Mutating a nanobody against a fungal A/B barrel protein

The target is a stress-response A/B barrel domain-containing protein from Mycena citricolor, possibly a single domain of it: MALTHVVSFKFKSAVTEAQRQEIYESQLALATRCLSAAPESKPYIHSVVGGPNLSAEGYDKGNDFAFVMVFNSMQDFNYYDKSDPVHGAFRTRVLPLLEDAFVFDFVA

The starting nanobody, numbered sequentially rather than by an antibody scheme, is: QVQLQESGGGLEQAGDSLRLSCAASGLTSKNYISGWFRQAPGKEREFVAYIFWDDGSTYYTNSVKGRFTISRDNAKNTVYLQMNSLKPEDTAVYYCARLVLYDSSDPNSPKNYWGQGTQVTVSS

The two are predicted to dock like this:
Amino acid sequence: MALTHVVSFKFKSAVTEAQRQEIYESQLALATRCLSAAPESKPYIHSVVGGPNLSAEGYDKGNDFAFVMVFNSMQDFNYYDKSDPVHGAFRTRVLPLLEDAFVFDFVA
Amino acid sequence: QVQLQESGGGLEQAGDSLRLSCAASGLTSKNYISGWFRQAPGKEREFVAYIFWDDGSTYYTNSVKGRFTISRDNAKNTVYLQMNSLKPEDTAVYYCARLVLYDSSDPNSPKNYWGQGTQVTVSS
């Protein structure tokens, strides 16, 4: 059962456009940089797509970017969330830059 | 034929430093991650450190952060692991790896290459 992980970021006002772009590119790069546990050690995330917010309806909560990540199993998502060192380093770097975030996970 | 040669293992005291080296020969692929892994007796092989070929970004398992440093010398096709403040828990066979990612222009991709391992023993 594939797990869909939806994430949206709202950056603190002091975060520059260059920093925002770097974080955006880094989130997309997780698709190739996150590796499964040894000894297999290969990319395991099915897909990562995302982009800047283009919504004009007034319901975006001021969020700047959104991403949709798909994992082939709950086991892969749990590894990503709890153990993956590349994701862990990314999370540590991005969290201090955020004013708010939205996360929503579902099985499709 | 790709060959990876680890060197630098040995017996150390807790708190000491040790530097492992891993020279590669015969590797023609360009899109690869270099890594160090370790396996303690009775345990599965675990990730220690990565370095990425393209931008040199490094990643570490939590138990070694701040103590171990991975680096590379591209001219010598060699990757290093500087191990400072060694602990008895660092005792393991250390393996280097080259993890070649898929590239449609590379008939040898994807493929993981492993060294034979070098023993590191840390006594208290």

The target site comprises helical residues Thr32, Arg33, Pro85, Val86 and Ala89, and loop residues Leu35, Ser36 and Ala38 through Pro43. The nanobody meets it with all three CDRs and part of its framework. Every structure and change in binding described here is computed, not measured. Each variant is built on, and compared with, the best design so far, called the current lead.

The first variant is L99V+N112T, in CDR3, where Leu99 rests against target Ser41 and Asn112 hydrogen-bonds to the backbone of target Glu40. It ranks worse than the starting design. No reliable pose emerges, so the cause is unclear.

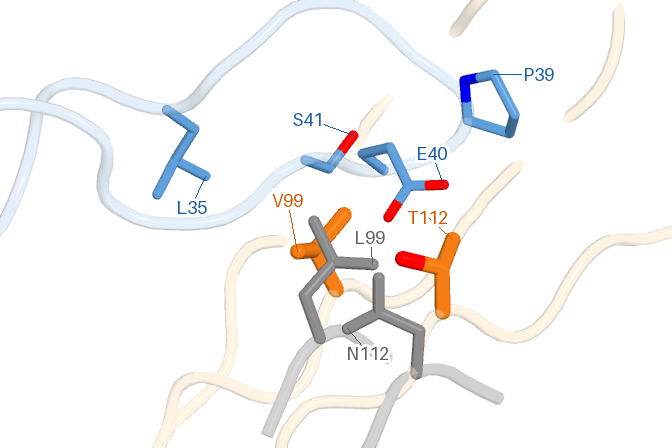
L99V+N112T near target Leu35, Pro39, Glu40 and Ser41, with old side chains gray, new ones orange and target residues blue. These views use one predicted model apiece and draw its polar contacts as dashes; the discussion ignores those that don't recur across predictions.

Y32N+Y59V replaces Tyr32 in CDR1, which has no lasting target contact, and Tyr59 in CDR2, which lies on target Val86 and Ala89. This variant is a better predicted binder and becomes the current lead. Asn32 also lacks a lasting contact, while Val59 keeps both partners and adds target Pro85. A compact nonpolar side chain may suit this helical patch, though either mutation could be responsible.

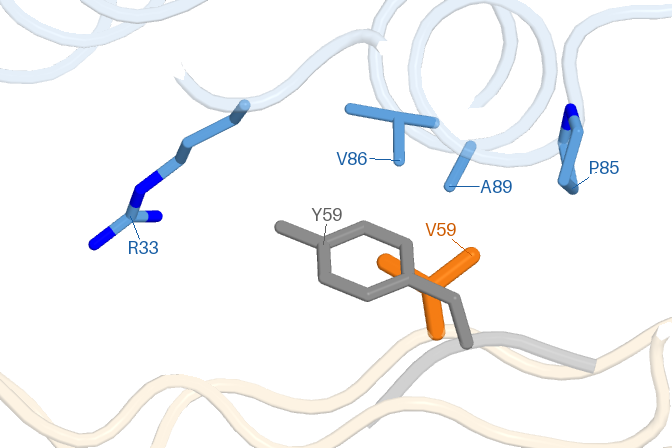
Y59V with target Arg33, Pro85, Val86 and Ala89.

In I33L+F52Q, the outgoing residues are CDR1's Ile33, touching target Leu35, and CDR2's Phe52, touching target Arg33. The pair ranks far worse, with no dependable pose. An aromatic ring can lie along an arginine side chain, and glutamine may be a poor substitute.

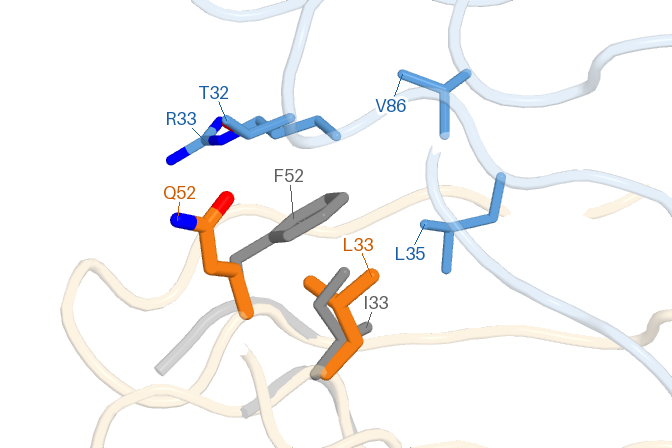
I33L+F52Q laid onto the earlier pose, near target Thr32, Arg33, Leu35 and Val86.

L99V+P110Y alters Leu99, now against target Leu35 and Ser41, and CDR3's Pro110, which makes no consistent contact. The result is far superior by the score, and both mutations are kept. Tyr110 reaches target Lys42 and Pro43, while Val99 retains only Leu35. Elsewhere, binder Ile33, Phe52 and Trp114 gain target Arg33, Val86 and Ala38 respectively, and binder Leu101 leaves target Pro43. Tyrosine plausibly helps by offering a flat face to the proline ring and the lysine's hydrocarbon stem.

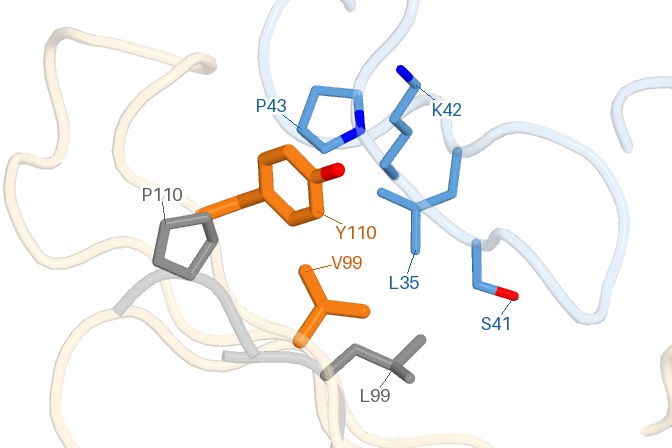
L99V+P110Y with target Leu35, Ser41, Lys42 and Pro43.

Next comes F52E+L101Q. Phe52 spans target Arg33 and Val86, and Leu101 in CDR3 touches target Thr32. The variant is a much poorer predicted binder and finds no convincing pose. Glutamate could pair with the arginine, but probably cannot replace the ring's nonpolar contact with the valine.

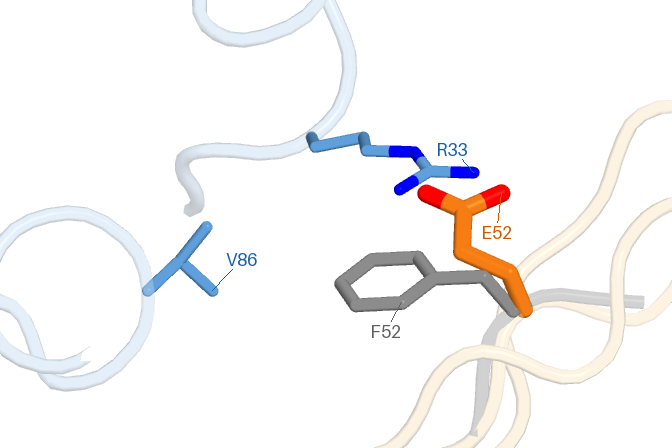
F52E laid onto the earlier pose, beside target Arg33 and Val86.

I33V+Y110P shortens Ile33, which contacts target Arg33 and Leu35, and restores proline in place of Tyr110, which covers target Lys42 and Pro43. It ranks far worse. Val33 only grazes Leu35 and Pro110 keeps just Pro43, although binder Asn112 gains a hydrogen bond to the backbone of target Pro39. This is consistent with a useful tyrosine, but two positions change at once.

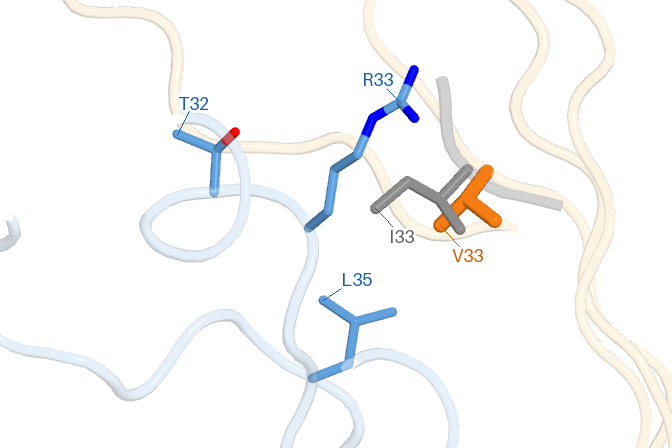
I33V with target Thr32, Arg33 and Leu35.

D55Y+Y110N exchanges CDR2's Asp55, salt-bridged to target Arg33, and again Tyr110, on target Lys42 and Pro43. By the score it is far inferior. The pose is uncertain, and losing the charge pair, the ring at 110, or both could explain the drop.

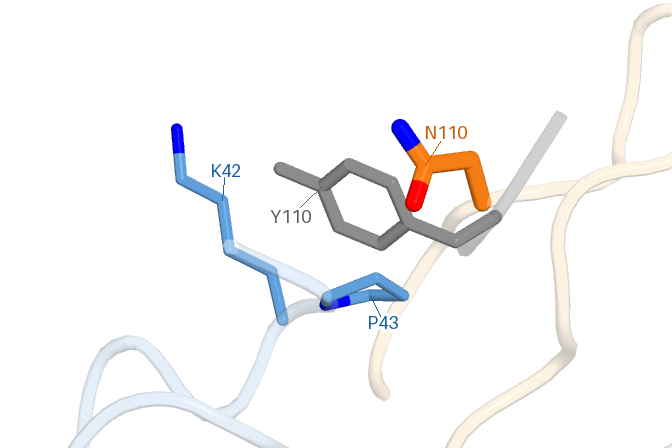
Y110N laid onto the earlier pose, beside target Lys42 and Pro43.

With V59I+L101D, the mutations fall on Val59, here touching target Pro85 and Ala89, and Leu101, touching target Thr32. This variant is a poorer predicted binder. Ile59 adds target Val86 and binder Asn112 bonds to the backbone of target Pro39, but Asp101 holds no steady contact. Trading a nonpolar contact for a charge may cost more than these gains return.

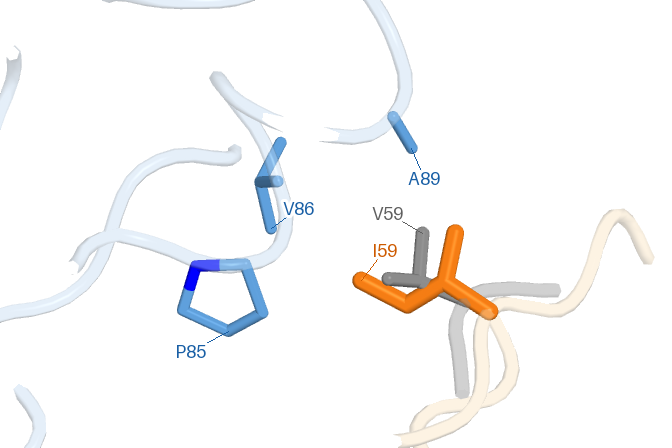
V59I with target Pro85, Val86 and Ala89.

I33A+N112T changes Ile33, against target Arg33 and Leu35, and Asn112, now hydrogen-bonded to the backbone of target Glu40 and Ser41. It ranks better and becomes the current lead. Thr112 keeps both bonds and also presses against Ser41. Ala33 scarcely reaches Leu35, but neighbouring binder Asn32 now bonds to the backbone of target Thr32. Binder Arg45, Val99 and Tyr110 lose their packing against target Ala38, Leu35 and Lys42 respectively. The small alanine may let CDR1 settle differently, while threonine combines a hydroxyl for bonding with a methyl for packing. N112T also appeared in the first variant, so its effect may depend on the mutations around it.

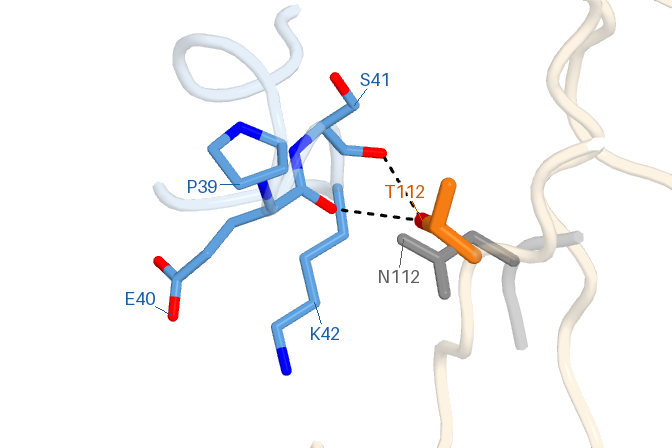
N112T with target Pro39, Glu40, Ser41 and Lys42.

Y50I+F52Y changes two CDR2 rings: Tyr50, on target Leu35 and Val86, and Phe52, on target Arg33 and Val86. The variant is far inferior by the score. Ile50 keeps Leu35, and Tyr52 stays on Arg33 and bonds to its backbone, but neither reaches Val86. Binder Val59 also loses target Pro85 and Ala89, and binder Arg45 replaces Trp114 on target Ala38. One new hydrogen bond apparently cannot offset uncovering the nonpolar helix.

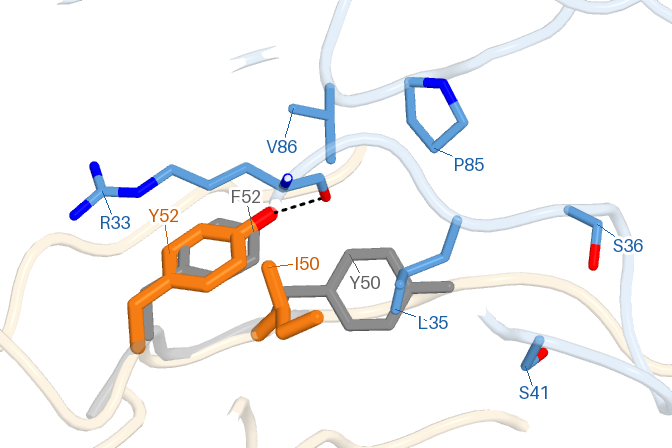
Y50I+F52Y with target Arg33, Leu35, Ser36, Ser41, Pro85 and Val86.

Y50R+F52E puts charges in place of the same two rings, which share target Val86. It ranks far worse and yields no trustworthy pose. Burying charges against target Leu35 and Val86 would probably be costly.

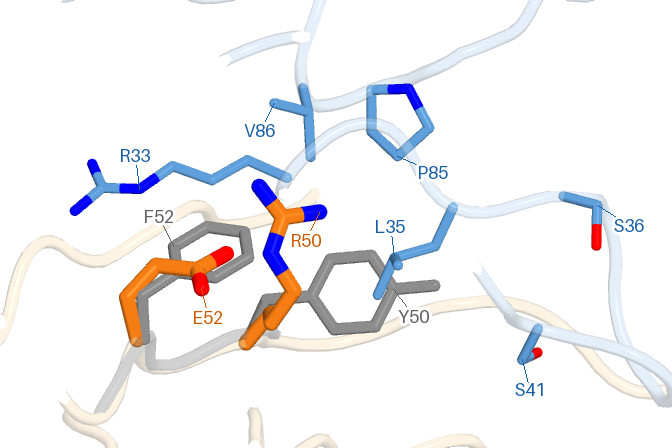
Y50R+F52E laid onto the earlier pose, near target Arg33, Leu35, Pro85 and Val86.

Y50E+T112A replaces Tyr50, bridging target Leu35 and Val86, and Thr112, bonded to the backbone of target Glu40 and Ser41. A much poorer predicted binder results, without a settled pose. Glutamate likely mismatches the nonpolar surface, and alanine has no hydroxyl to offer the loop.

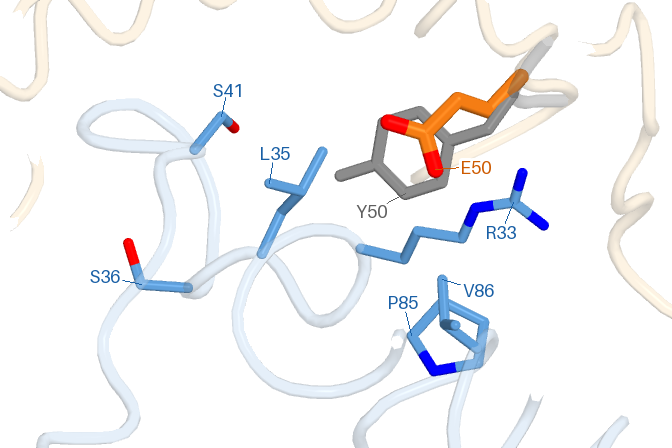
Y50E laid onto the earlier pose, near target Arg33, Leu35, Pro85 and Val86.

F52W+D55T enlarges Phe52, on target Arg33 and Val86, and neutralizes Asp55, a salt-bridge partner of that arginine. This pair ranks far worse, and its placement is uncertain. Tryptophan may be too bulky, or the missing charge may be to blame.

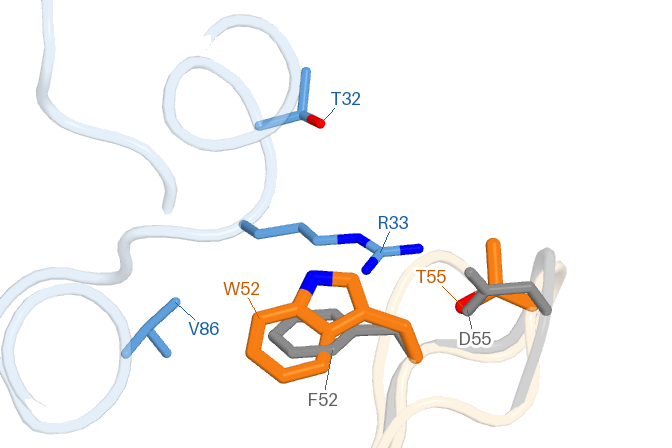
F52W+D55T laid onto the earlier pose, near target Thr32, Arg33 and Val86.

In S57D+Y110E, acids replace CDR2's Ser57, hydrogen-bonded to target Arg33, and Tyr110, resting on target Pro43. The variant is inferior by the score. Asp57 forms salt bridges with target Arg33 and Arg93, and binder Val99 and Leu101 regain target Leu35 and Thr32. However, Glu110 makes no lasting contact and binder Thr112 stops packing against target Ser41. A looser hold on the loop may outweigh the new charge pairs.

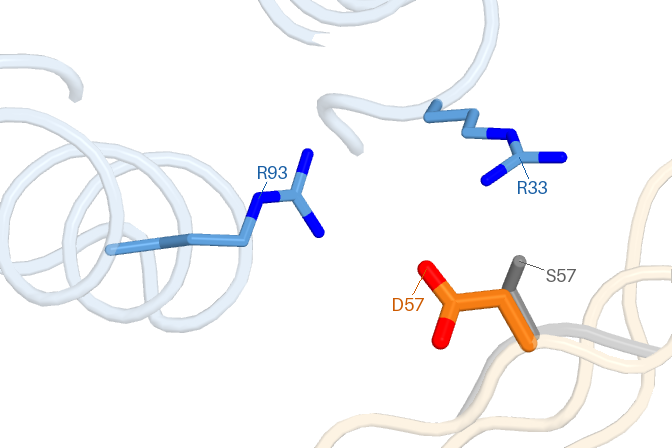
S57D with target Arg33 and Arg93.

F52L+D54E swaps Phe52, on target Arg33 and Val86, and lengthens CDR2's Asp54, also salt-bridged to Arg33. It is a far poorer predicted binder, with no reliable pose. Since nonpolar character and charge are both preserved, shape and reach probably matter here.

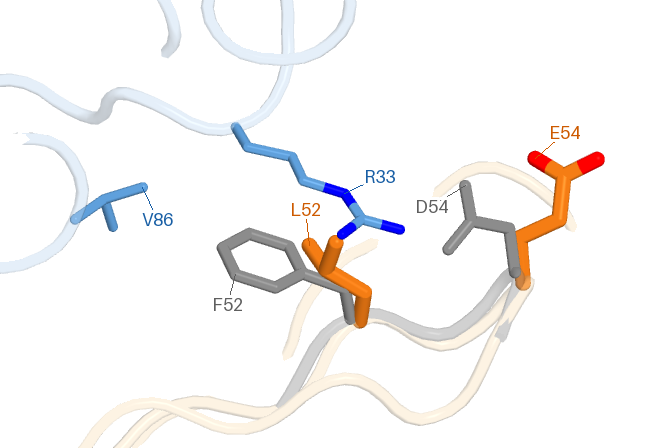
F52L+D54E laid onto the earlier pose, beside target Arg33 and Val86.

N32V+S57G alters Asn32, bonded to the backbone of target Thr32, and Ser57, bonded to target Arg33. It ranks far worse. Neither replacement keeps a steady contact, and binder Val59 and Thr112 lose packing against target Ala89 and Ser41, though binder Tyr110 regains target Lys42. The two lost hydrogen bonds may have helped position the CDRs.

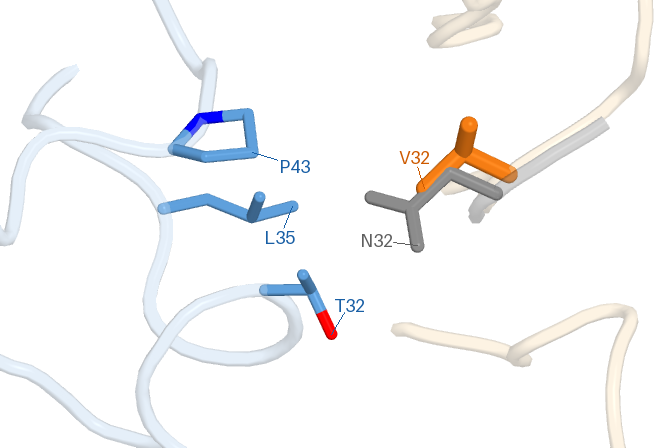
N32V with target Thr32, Leu35 and Pro43.

D55E+V99T lengthens Asp55, paired with target Arg33, and adds polarity at Val99, which only brushes target Leu35, Ser41 and Pro43. The outcome is a poorer predicted binder. Glu55 keeps the salt bridge, Thr99 bonds to the backbone of target Ser41, and both Thr99 and binder Tyr110 touch target Lys42. These contacts do not explain the decline.

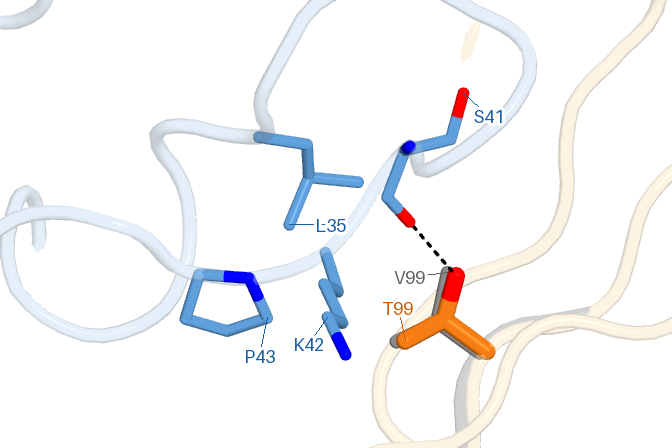
V99T with target Leu35, Ser41, Lys42 and Pro43.

The best design overall carries Y32N+I33A+Y59V+L99V+P110Y+N112T. It ranks far better than the start, and its interface is predicted with confidence: QVQLQESGGGLEQAGDSLRLSCAASGLTSKNNASGWFRQAPGKEREFVAYIFWDDGSTVYTNSVKGRFTISRDNAKNTVYLQMNSLKPEDTAVYYCARVVLYDSSDPNSYKTYWGQGTQVTVSS

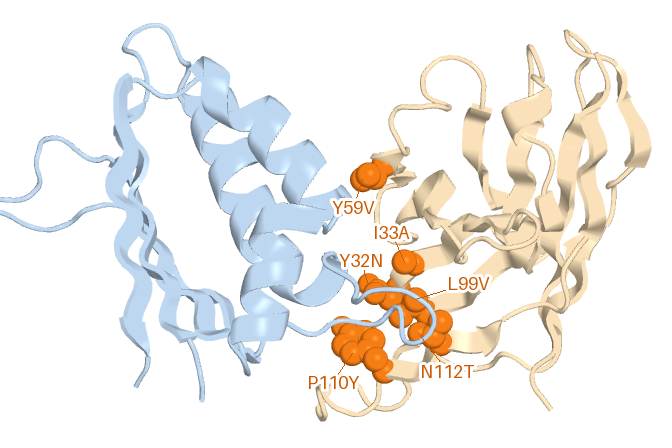
The whole final complex, with the target pale blue, the binder pale orange and side chains that differ from the start as orange spheres.

Because mutations come in pairs, the preferences at single positions remain inferences. Around target Arg33, the predictions favor short acids at binder positions 54 and 55, a hydrogen-bonding serine at 57 and phenylalanine at 52, with binder Asn32 reaching the backbone of target Thr32. Over target Leu35, Pro85, Val86 and Ala89, they favor nonpolar cover from binder Tyr50, Phe52, a compact Val59 and framework Phe47. Along the target loop, they favor tyrosine at binder position 110 against Pro43, threonine at 112 bonding to the Glu40 and Ser41 backbone, and framework Phe37 and Trp114 on Ala38, with Trp114 also holding Pro39. Small side chains suffice at binder positions 33 and 99.

The predictions disfavor replacing the binder's rings at 50, 52 or 110, placing charge against the target's nonpolar patch, and giving up established packing for an extra hydrogen bond or salt bridge.